# A nanobody against the strand edge and tail of a GIY-YIG domain

The site on this bacterial GIY-YIG domain-containing protein posed a problem of mixed chemistry. Leucines and isoleucines lay along a strand and the C-terminal tail, interspersed with charged side chains and backbone groups available for hydrogen bonding. A nanobody (VHH) had to cover the greasy surface while accommodating its polar neighbors.

Target sequence: MRCFLYILKSLKDQEYYIGIAEDVEKRLKQHNAGKTFSTRSRRPFLLIYEEEHPTREAARKREMFLKSYAGVKEKRKIVNRIKNIGL

Starting nanobody: QVQLVESGGGLVQAGGSLRLSCAASGFTSPPKDMHWYRQAPGKEREWVAAILGSDDETHYADSVKGRFTISRDNAKNTVYLQMNSLKPEDTAVYYCNVNYRPGRGLFQEYWGQGTQVTVSA

Computed backbone of the complex, before any changes:
């Protein structure tokens, strides 16, 4: 069953959150509704990145990598792809 | 070409009100999420308010809760910020901001040029 790795940006603290879900849109709504304890105080969130994986296990491996010291450069590369237009 | 144009700023006495507008144009489909930020002289830009998704879910920074109201008119692609009970610390340039993903591409961030709000004691 396919699973997504996603990255959110907190509007409150401007920092990122990395997670996995089979349905990212539904998971984002749960975060913003305050249904996830670990993110409740950082609401609201915007989705800024998602990537599909063939299994939950594959998505979990990617999540663990991006949260680790070894993955810091890759995480930074992903989040820096967002272009600032109009300023 | 995408444009965000803010208006409605000005000089107001403490306790007064202003209504800011931001007209969005040039998007191939209406943006779902629209935001206000502000930047006071010598400070970092800070998030103020957001209106999210097709159901217009609203969120506010703690410093403005109960005083500011974000709303929008989807037919006009325009977002508003009603600012009541203004304080001198609300003095800033207010920016409209949109995060937008065309199709399944990368998210793009758009900013307006800003509108000055000055609140005198």
């Amino acid at each position: 069953m396919r699973c997504f790795l996603y990255i959110l940006k907190s509007l409150k603290d401007q920092e990122y959150y990395i997670g996995i879900a089979e349905d990212v849109e539904k998971r984002l709504k749960q975060h913003n509704a305050g249904k996830t304890f670990s993110t409740r105080s950082r609401r609201p969130f915007l989705l800024i990145y998602e990537e599909e994986h063939p299994t939950r296990e594959a998505a979990r491996k990617r999540e663990m990598f991006l949260k680790s010291y070894a993955g810091v450069k890759e995480k930074r590369k992903i989040v820096n792809r967002i272009k600032n237009i109009g300023l | 070409q995408v444009q965000l144009v803010e208006s409605g700023g000005g000089l107001v006495q403490a306790g007064g009100s202003l209504r800011l507008s931001c007209a969005a144009s040039g998007f191939t489909s209406p943006p779902k999420d629209m935001h206000w930020y502000r930047q006071a002289p010598g400070k970092e830009r800070e998030w103020v308010a957001a209106i999210l998704g097709s159901d217009d879910e609203t969120h506010y920074a703690d410093s403005v809760k109960g005083r500011f109201t974000i709303s929008r008119d989807n037919a006009k692609n325009t977002v508003y910020l009603q600012m009541n009970s203004l304080k001198p610390e609300d003095t800033a340039v207010y920016y409209c901001n949109v995060n937008y993903r065309p199709g399944r591409g990368l998210f793009q961030e758009y900013w307006g040029q800003g509108t000055q709000v000055t609140v005198s004691a």

All structures and outcomes came from computational prediction, and none was confirmed by experiment. Residues are numbered sequentially along each chain, without an antibody numbering scheme. Replacements always refer to the binder, and each candidate was compared with the parent sequence, the best design up to that point.

## CDR3 along the strand and tail

The first candidate carried Y110Q, replacing a CDR3 tyrosine that rested on I85 in the target's tail. It ranked lower than the parent sequence. The glutamine only grazed target L87, and binder E109 lost its backbone hydrogen bond to target I85. A polar amide was probably a poor cover for the isoleucine.

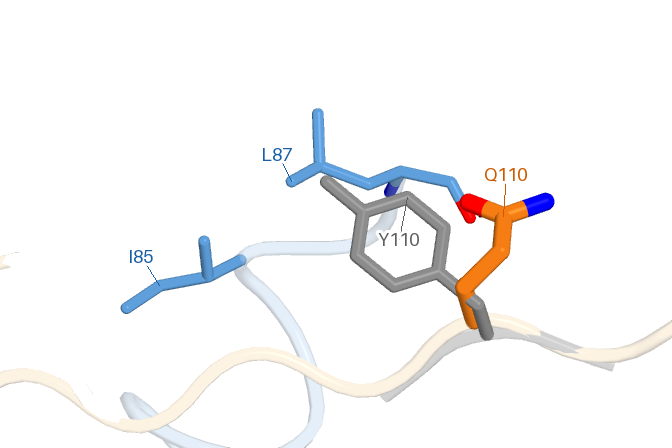
Y110Q beside target I85 and L87, with the old side chain in gray, the new one in orange and target residues in blue. These views use one predicted model apiece and draw its polar contacts as dashes; a bond that most other predictions lack is treated as absent in the text.

N99F changed a CDR3 asparagine that lay against target L46. Predicted binding was essentially unchanged, and the asparagine stayed. The phenyl ring reached target K9, I48 and I82 as well as L46, but this wider contact brought no evident benefit.

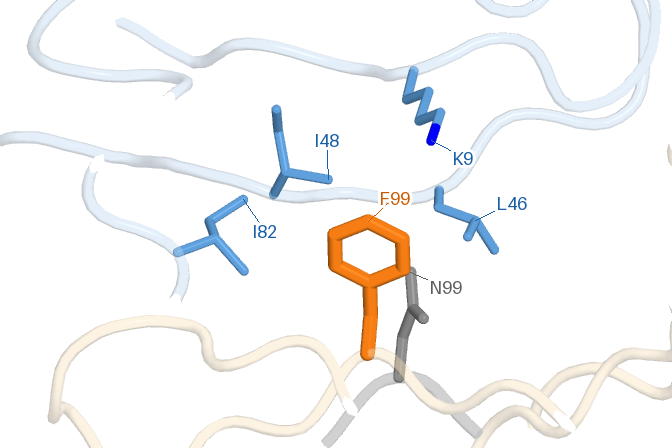
N99F with target K9, L46, I48 and I82.

In F107I, the outgoing ring had spanned L47, I48 and Y49 on the target strand. The replacement was computed to be unfavorable. Isoleucine sat against target L46, I48 and I82 instead, and the salt bridge from binder E109 to target K9 disappeared. A branched side chain apparently could not substitute for a flat ring along the strand.

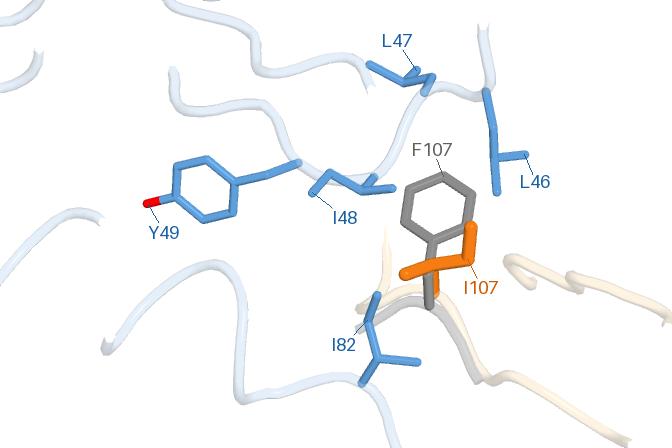
F107I with target L46, L47, I48, Y49 and I82.

## The CDR2 flank and the neighboring loops

A50F/H59M altered two CDR2 residues: an alanine that brushed target L11 and a histidine that lay on target P44. This candidate ranked far lower, and no reliable binding pose emerged. The large ring may have crowded a space suited to alanine, although the methionine's part could not be separated.

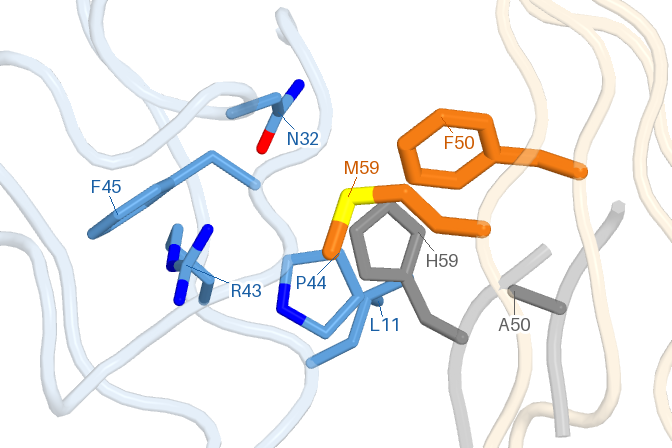
A50F/H59M with target L11, N32, R43, P44 and F45.

E109G/Y110N removed the tyrosine on target I85 together with a glutamate that paired with target K9 and made backbone hydrogen bonds to target K83 and I85. Predicted binding was reduced. The pose shifted, with glycine barely reaching target I85 and L87 and asparagine finding no stable partner. Lost side-chain contact and a more flexible backbone could both have loosened the hold on the tail.

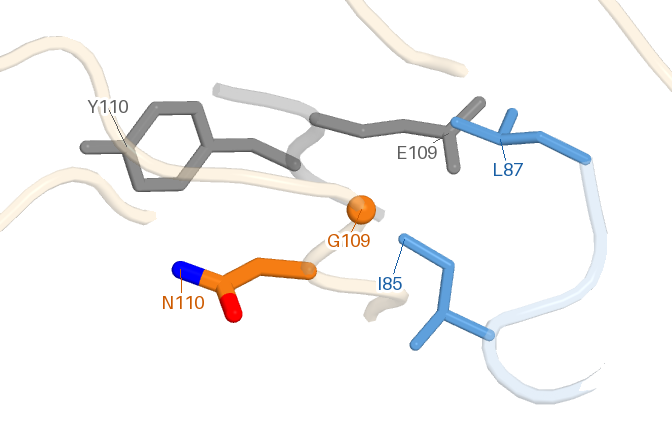
E109G/Y110N near target I85 and L87, with the old binder laid onto the new pose.

F107Q/Y110T exchanged the aromatics on the target's L47–Y49 stretch and on its I85 for polar residues. The pair was expected to reduce affinity. Glutamine contacted target I48 and formed a backbone hydrogen bond with it, threonine hardly met I85, and binder L106 settled against target Y49. These new contacts seemingly did not repay the loss of two rings.

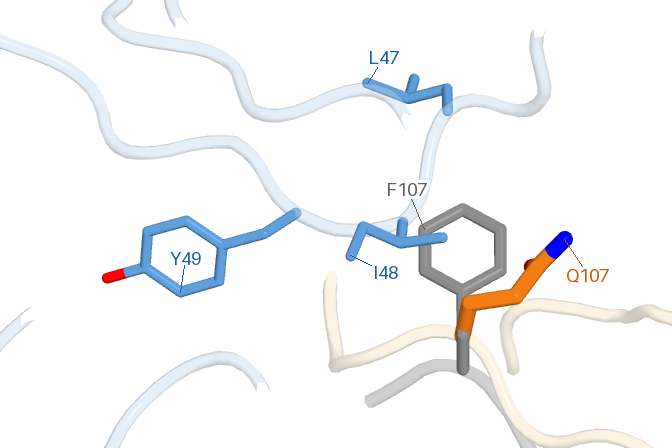
F107Q with target L47, I48 and Y49.

D33S/D55E combined a change in CDR1, where the aspartate lay on target L46, with one in CDR2, where the aspartate had no consistent target contact. Predicted binding improved, and this candidate became the parent sequence. Serine only skimmed L46, and glutamate remained unengaged. Binder Y37 gained packing against target Q14, while binder N99 left L46 and binder E109 lost its backbone bond to target I85. Removing a charge beside a leucine may have helped, but neither replacement was tested alone.

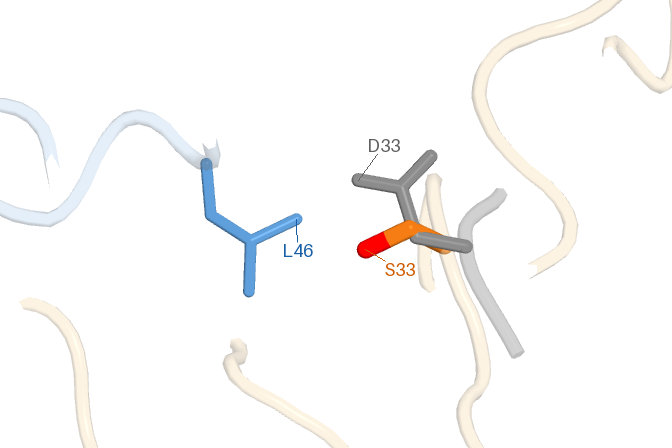
D33S beside target L46.

L106F/F107L swapped two CDR3 neighbors, a leucine with no lasting target contact and the phenylalanine on the target strand. The swap was computed to be strongly unfavorable. The new F106 met target Y49, I78 and R81, while L107 lay against target L46, I48 and I82. Binder Y37 lost its contacts with target Q14. Despite the added hydrophobic contact, a ring at 106 did not appear to stand in for one at 107.

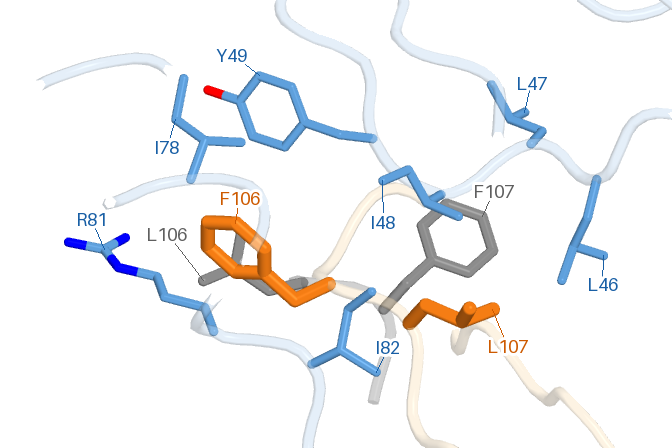
L106F/F107L with target L46, L47, I48, Y49, I78, R81 and I82.

H59Y enlarged the CDR2 ring resting on target P44. The candidate ranked about level with the parent sequence and was not kept. Tyrosine preserved the proline contact and added a hydrogen bond to the backbone of target N32. That bond may have been worth little more than the bonds to water it displaced.

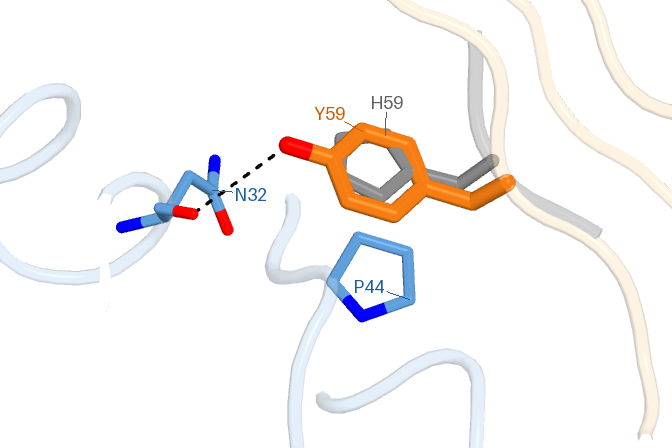
H59Y with target N32 and P44.

## The CDR3 stem and its surroundings

E109F replaced the glutamate that formed a salt bridge with target K9. It was expected to enhance affinity and joined D33S/D55E in the parent sequence. The ring nestled among target K9, L46, I48, I82 and N84, with backbone hydrogen bonds to target K83 and I85. Binder N99 regained target L46 and bonded to the backbone of target L47, and binder L52 reached target N32, although binder Y37 let go of target Q14. Covering the hydrophobic patch between strand and tail was probably worth more than the ion pair.

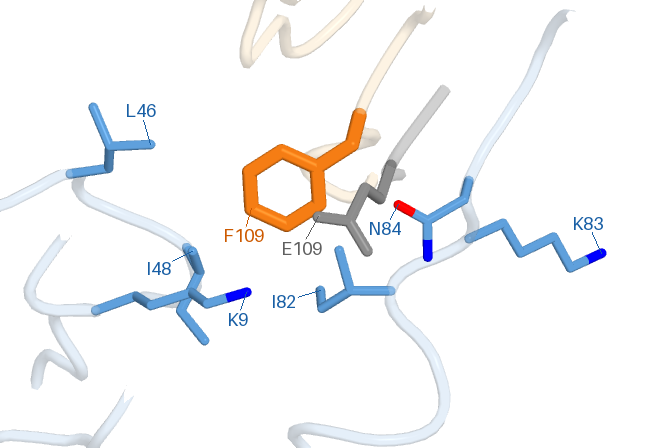
E109F with target K9, L46, I48, I82, K83 and N84.

A50D put a carboxylate in place of the alanine that lightly touched target L11 and P44. Predicted binding was sharply reduced, and the model could not place the binder with confidence. A charge beside these nonpolar residues would be costly to bury. Taken with the phenylalanine-containing candidate, this suggested a position with little tolerance for anything larger than alanine.

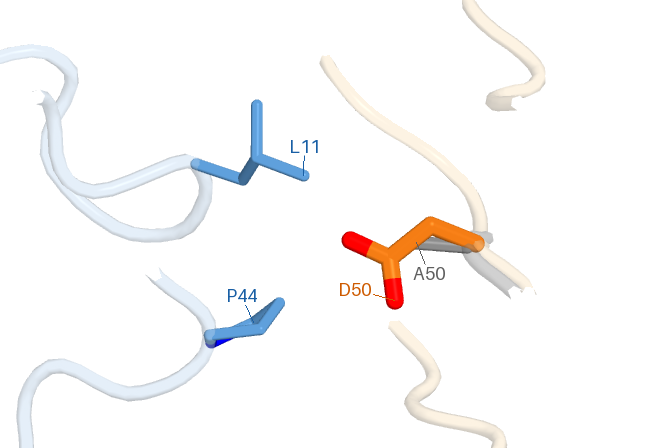
A50D near target L11 and P44, with the variant laid onto the earlier design's pose.

S33T/L106F changed the serine skimming target L46 and the leucine that by then rested on target R81. The candidate ranked much lower. Threonine remained marginal, while phenylalanine spread across target Y49, I78, R81 and I82. Binder K32 lost a salt bridge to target E25, and binder W47 lost contact with target K12. The ring may have pulled the binder out of alignment, but L106F was never tested by itself.

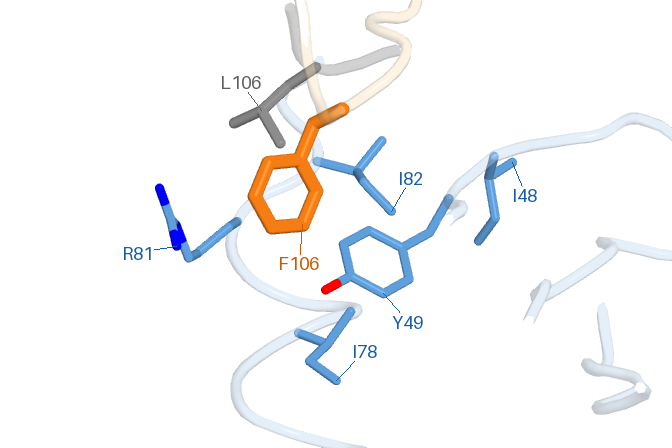
L106F with target I48, Y49, I78, R81 and I82.

Y110L substituted an aliphatic side chain for the tyrosine on target I85. The replacement was computed to be about neutral, so tyrosine remained. Leucine kept the I85 contact that glutamine had failed to hold, which implied that this position needed nonpolar surface more than a ring or hydroxyl.

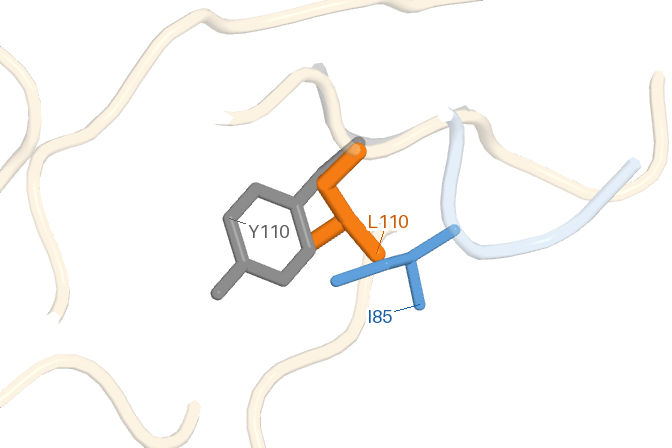
Y110L against target I85.

F107L, this time alone, replaced the ring lying on target L47 and I48. It was expected to reduce affinity substantially. Leucine touched the same residues, yet the pose shifted. Binder F109 gained contact with target I85 and L87, while binder H35, W47 and N99 lost target L11, K12 and L46, respectively. As with isoleucine, hydrophobicity seemed insufficient without the ring's size and shape.

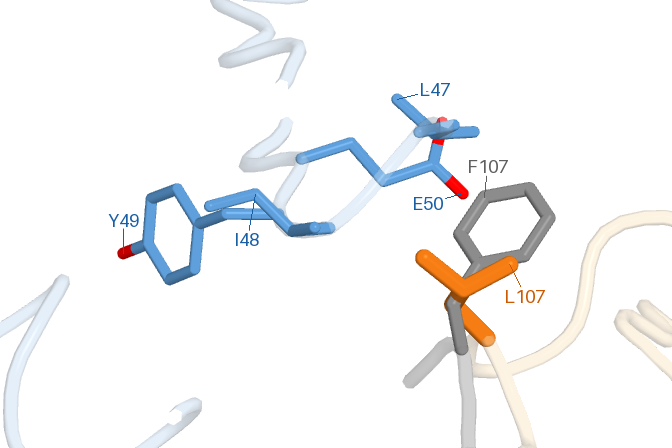
F107L with target L47, I48, Y49 and E50, with the old binder laid onto the new pose.

N99Q/F109E lengthened the asparagine that touched target L46 and bonded to the target's L47 backbone, and removed the ring between strand and tail. Predicted binding was greatly reduced. Glutamine kept L46 but not the hydrogen bond. Glutamate recovered the salt bridge to target K9 while giving up the ring's packing and the backbone bonds to the tail. Uncovering that patch was a likely cost, though the glutamine may have contributed.

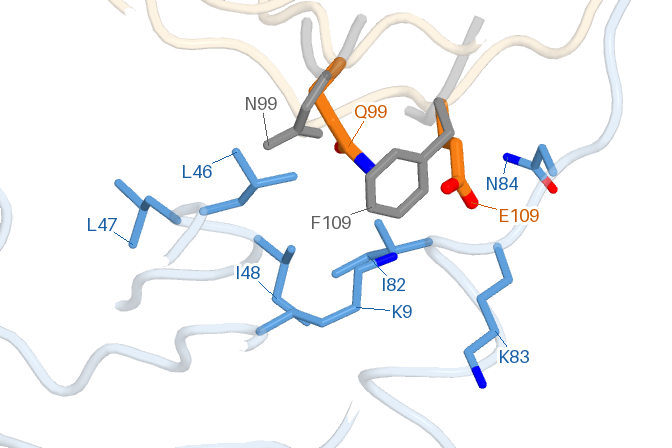
N99Q/F109E with target K9, L46, L47, I48, I82, K83 and N84.

## The surface around target L46 and E50

L52F enlarged a CDR2 leucine that contacted target N32. This was computed to be unfavorable. The ring lay on target P44 and L46 instead, while binder N99 lost L46 and binder W47 lost target K12. The extra bulk may have displaced existing contacts as it made its own.

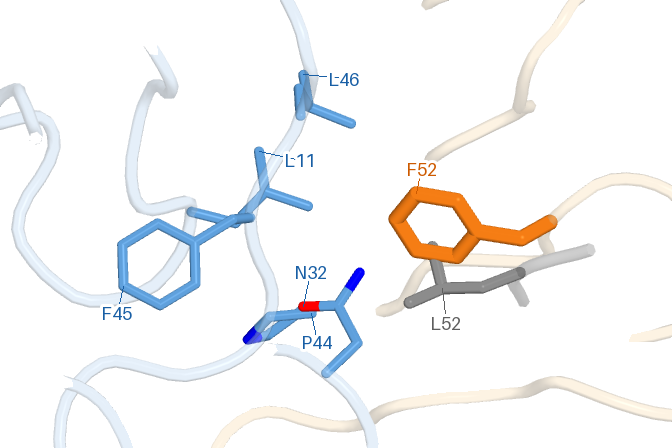
L52F with target L11, N32, P44, F45 and L46.

R101H shortened the CDR3 arginine that formed a salt bridge with target E50. The candidate ranked far below the parent sequence. Histidine still touched E50, but the salt bridge was gone, as was the contact between binder H35 and target L11. Being shorter and mostly neutral, histidine probably could not supply the positive charge that the glutamate favored.

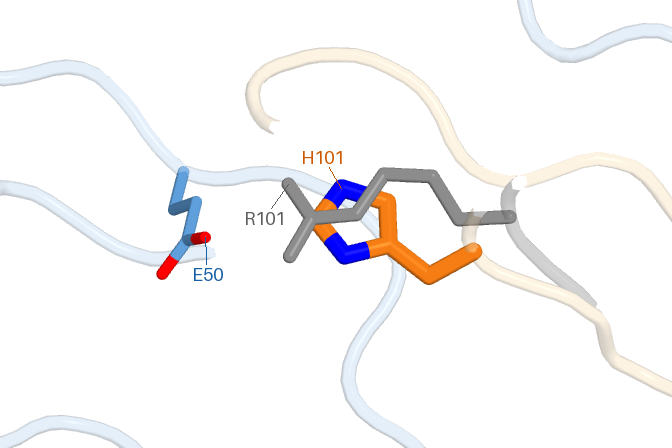
R101H beside target E50.

E55D/F109E restored two starting residues, replacing an unengaged glutamate and the ring packed among target K9, L46, I48, I82 and N84. Predicted binding was reduced. Aspartate made no persistent contact. E109 paired with target K9 and formed backbone bonds to target I82 and N84, and binder Y37 regained target Q14, but binder W111 lost target N84. The result agreed with the earlier preference for phenylalanine at 109, without isolating any effect at 55.

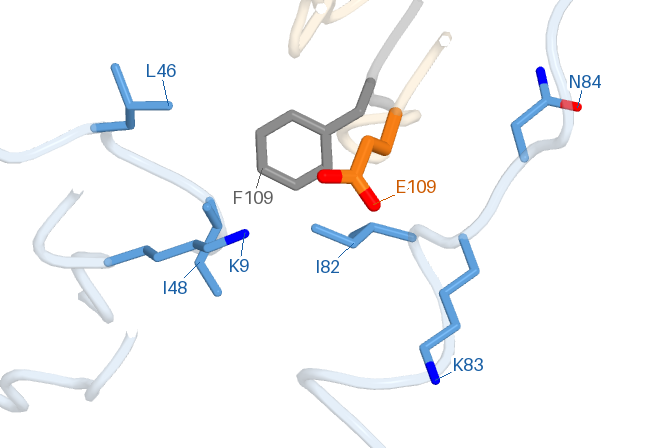
F109E with target K9, L46, I48, I82, K83 and N84.

N99L replaced the asparagine that lay on target L46 and hydrogen-bonded to the backbone of target L47. The candidate ranked higher and became the parent sequence. Leucine kept L46 without the hydrogen bond, while binder F107 regained target Y49 and binder W111 reached target G86. Binder K32, H35 and L52 lost target E25, L11 and N32, respectively. A compact nonpolar side chain plausibly suited L46, especially with F109 nearby. The bulkier phenylalanine had made no difference at 99, but it had been tried while 109 was still glutamate.

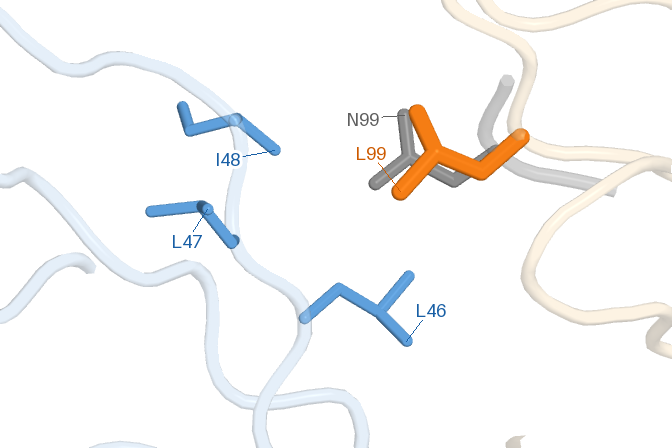
N99L with target L46, L47 and I48.

## The assembled interface

The best design overall carried D33S/D55E/N99L/E109F. It ranked far higher than the starting nanobody, and its interface was predicted with confidence.

Final nanobody: QVQLVESGGGLVQAGGSLRLSCAASGFTSPPKSMHWYRQAPGKEREWVAAILGSEDETHYADSVKGRFTISRDNAKNTVYLQMNSLKPEDTAVYYCNVLYRPGRGLFQFYWGQGTQVTVSA

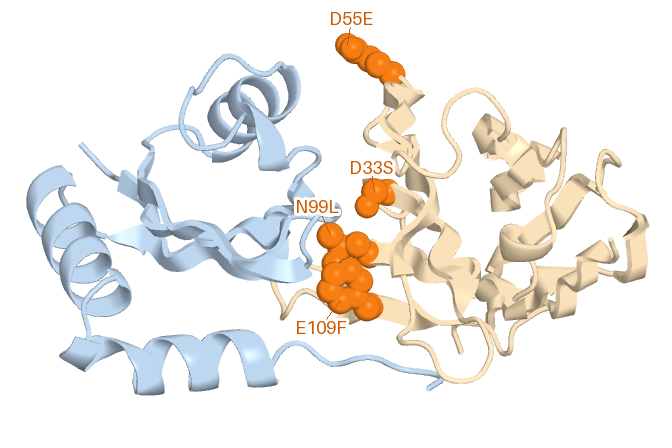
The final complex, with the target in pale blue, the binder in pale orange and side chains that differ from the start as orange spheres.

The predictions favored an interface carried mainly by CDR3. They favored phenylalanine at binder 107 along target L47–Y49, another at 109 between the target's strand and tail, leucine at 99 on target L46, and arginine at 101 opposite target E50. Binder 110 needed nonpolar bulk against target I85, with tyrosine and leucine serving about equally. In the final model, the backbones of binder F109 and W111 bonded to the target's tail, binder H35 covered target L46, and binder W47 and H59 lay on target P44, where tyrosine at 59 had also been tolerated. Serine at binder 33 and glutamate at 55 were favored only as a pair.

The predictions argued against aliphatic substitutes at binder 107, glutamine at 110, a return to glutamate at 109, loss of the charge at 101 and a ring at 52. Candidates with bulk or charge at 50, or phenylalanine at 106, also fared poorly, although the bulky replacements there always came with a second change. Throughout, the predictions favored side chains that fitted this surface, and extra contacts alone did not earn a higher rank.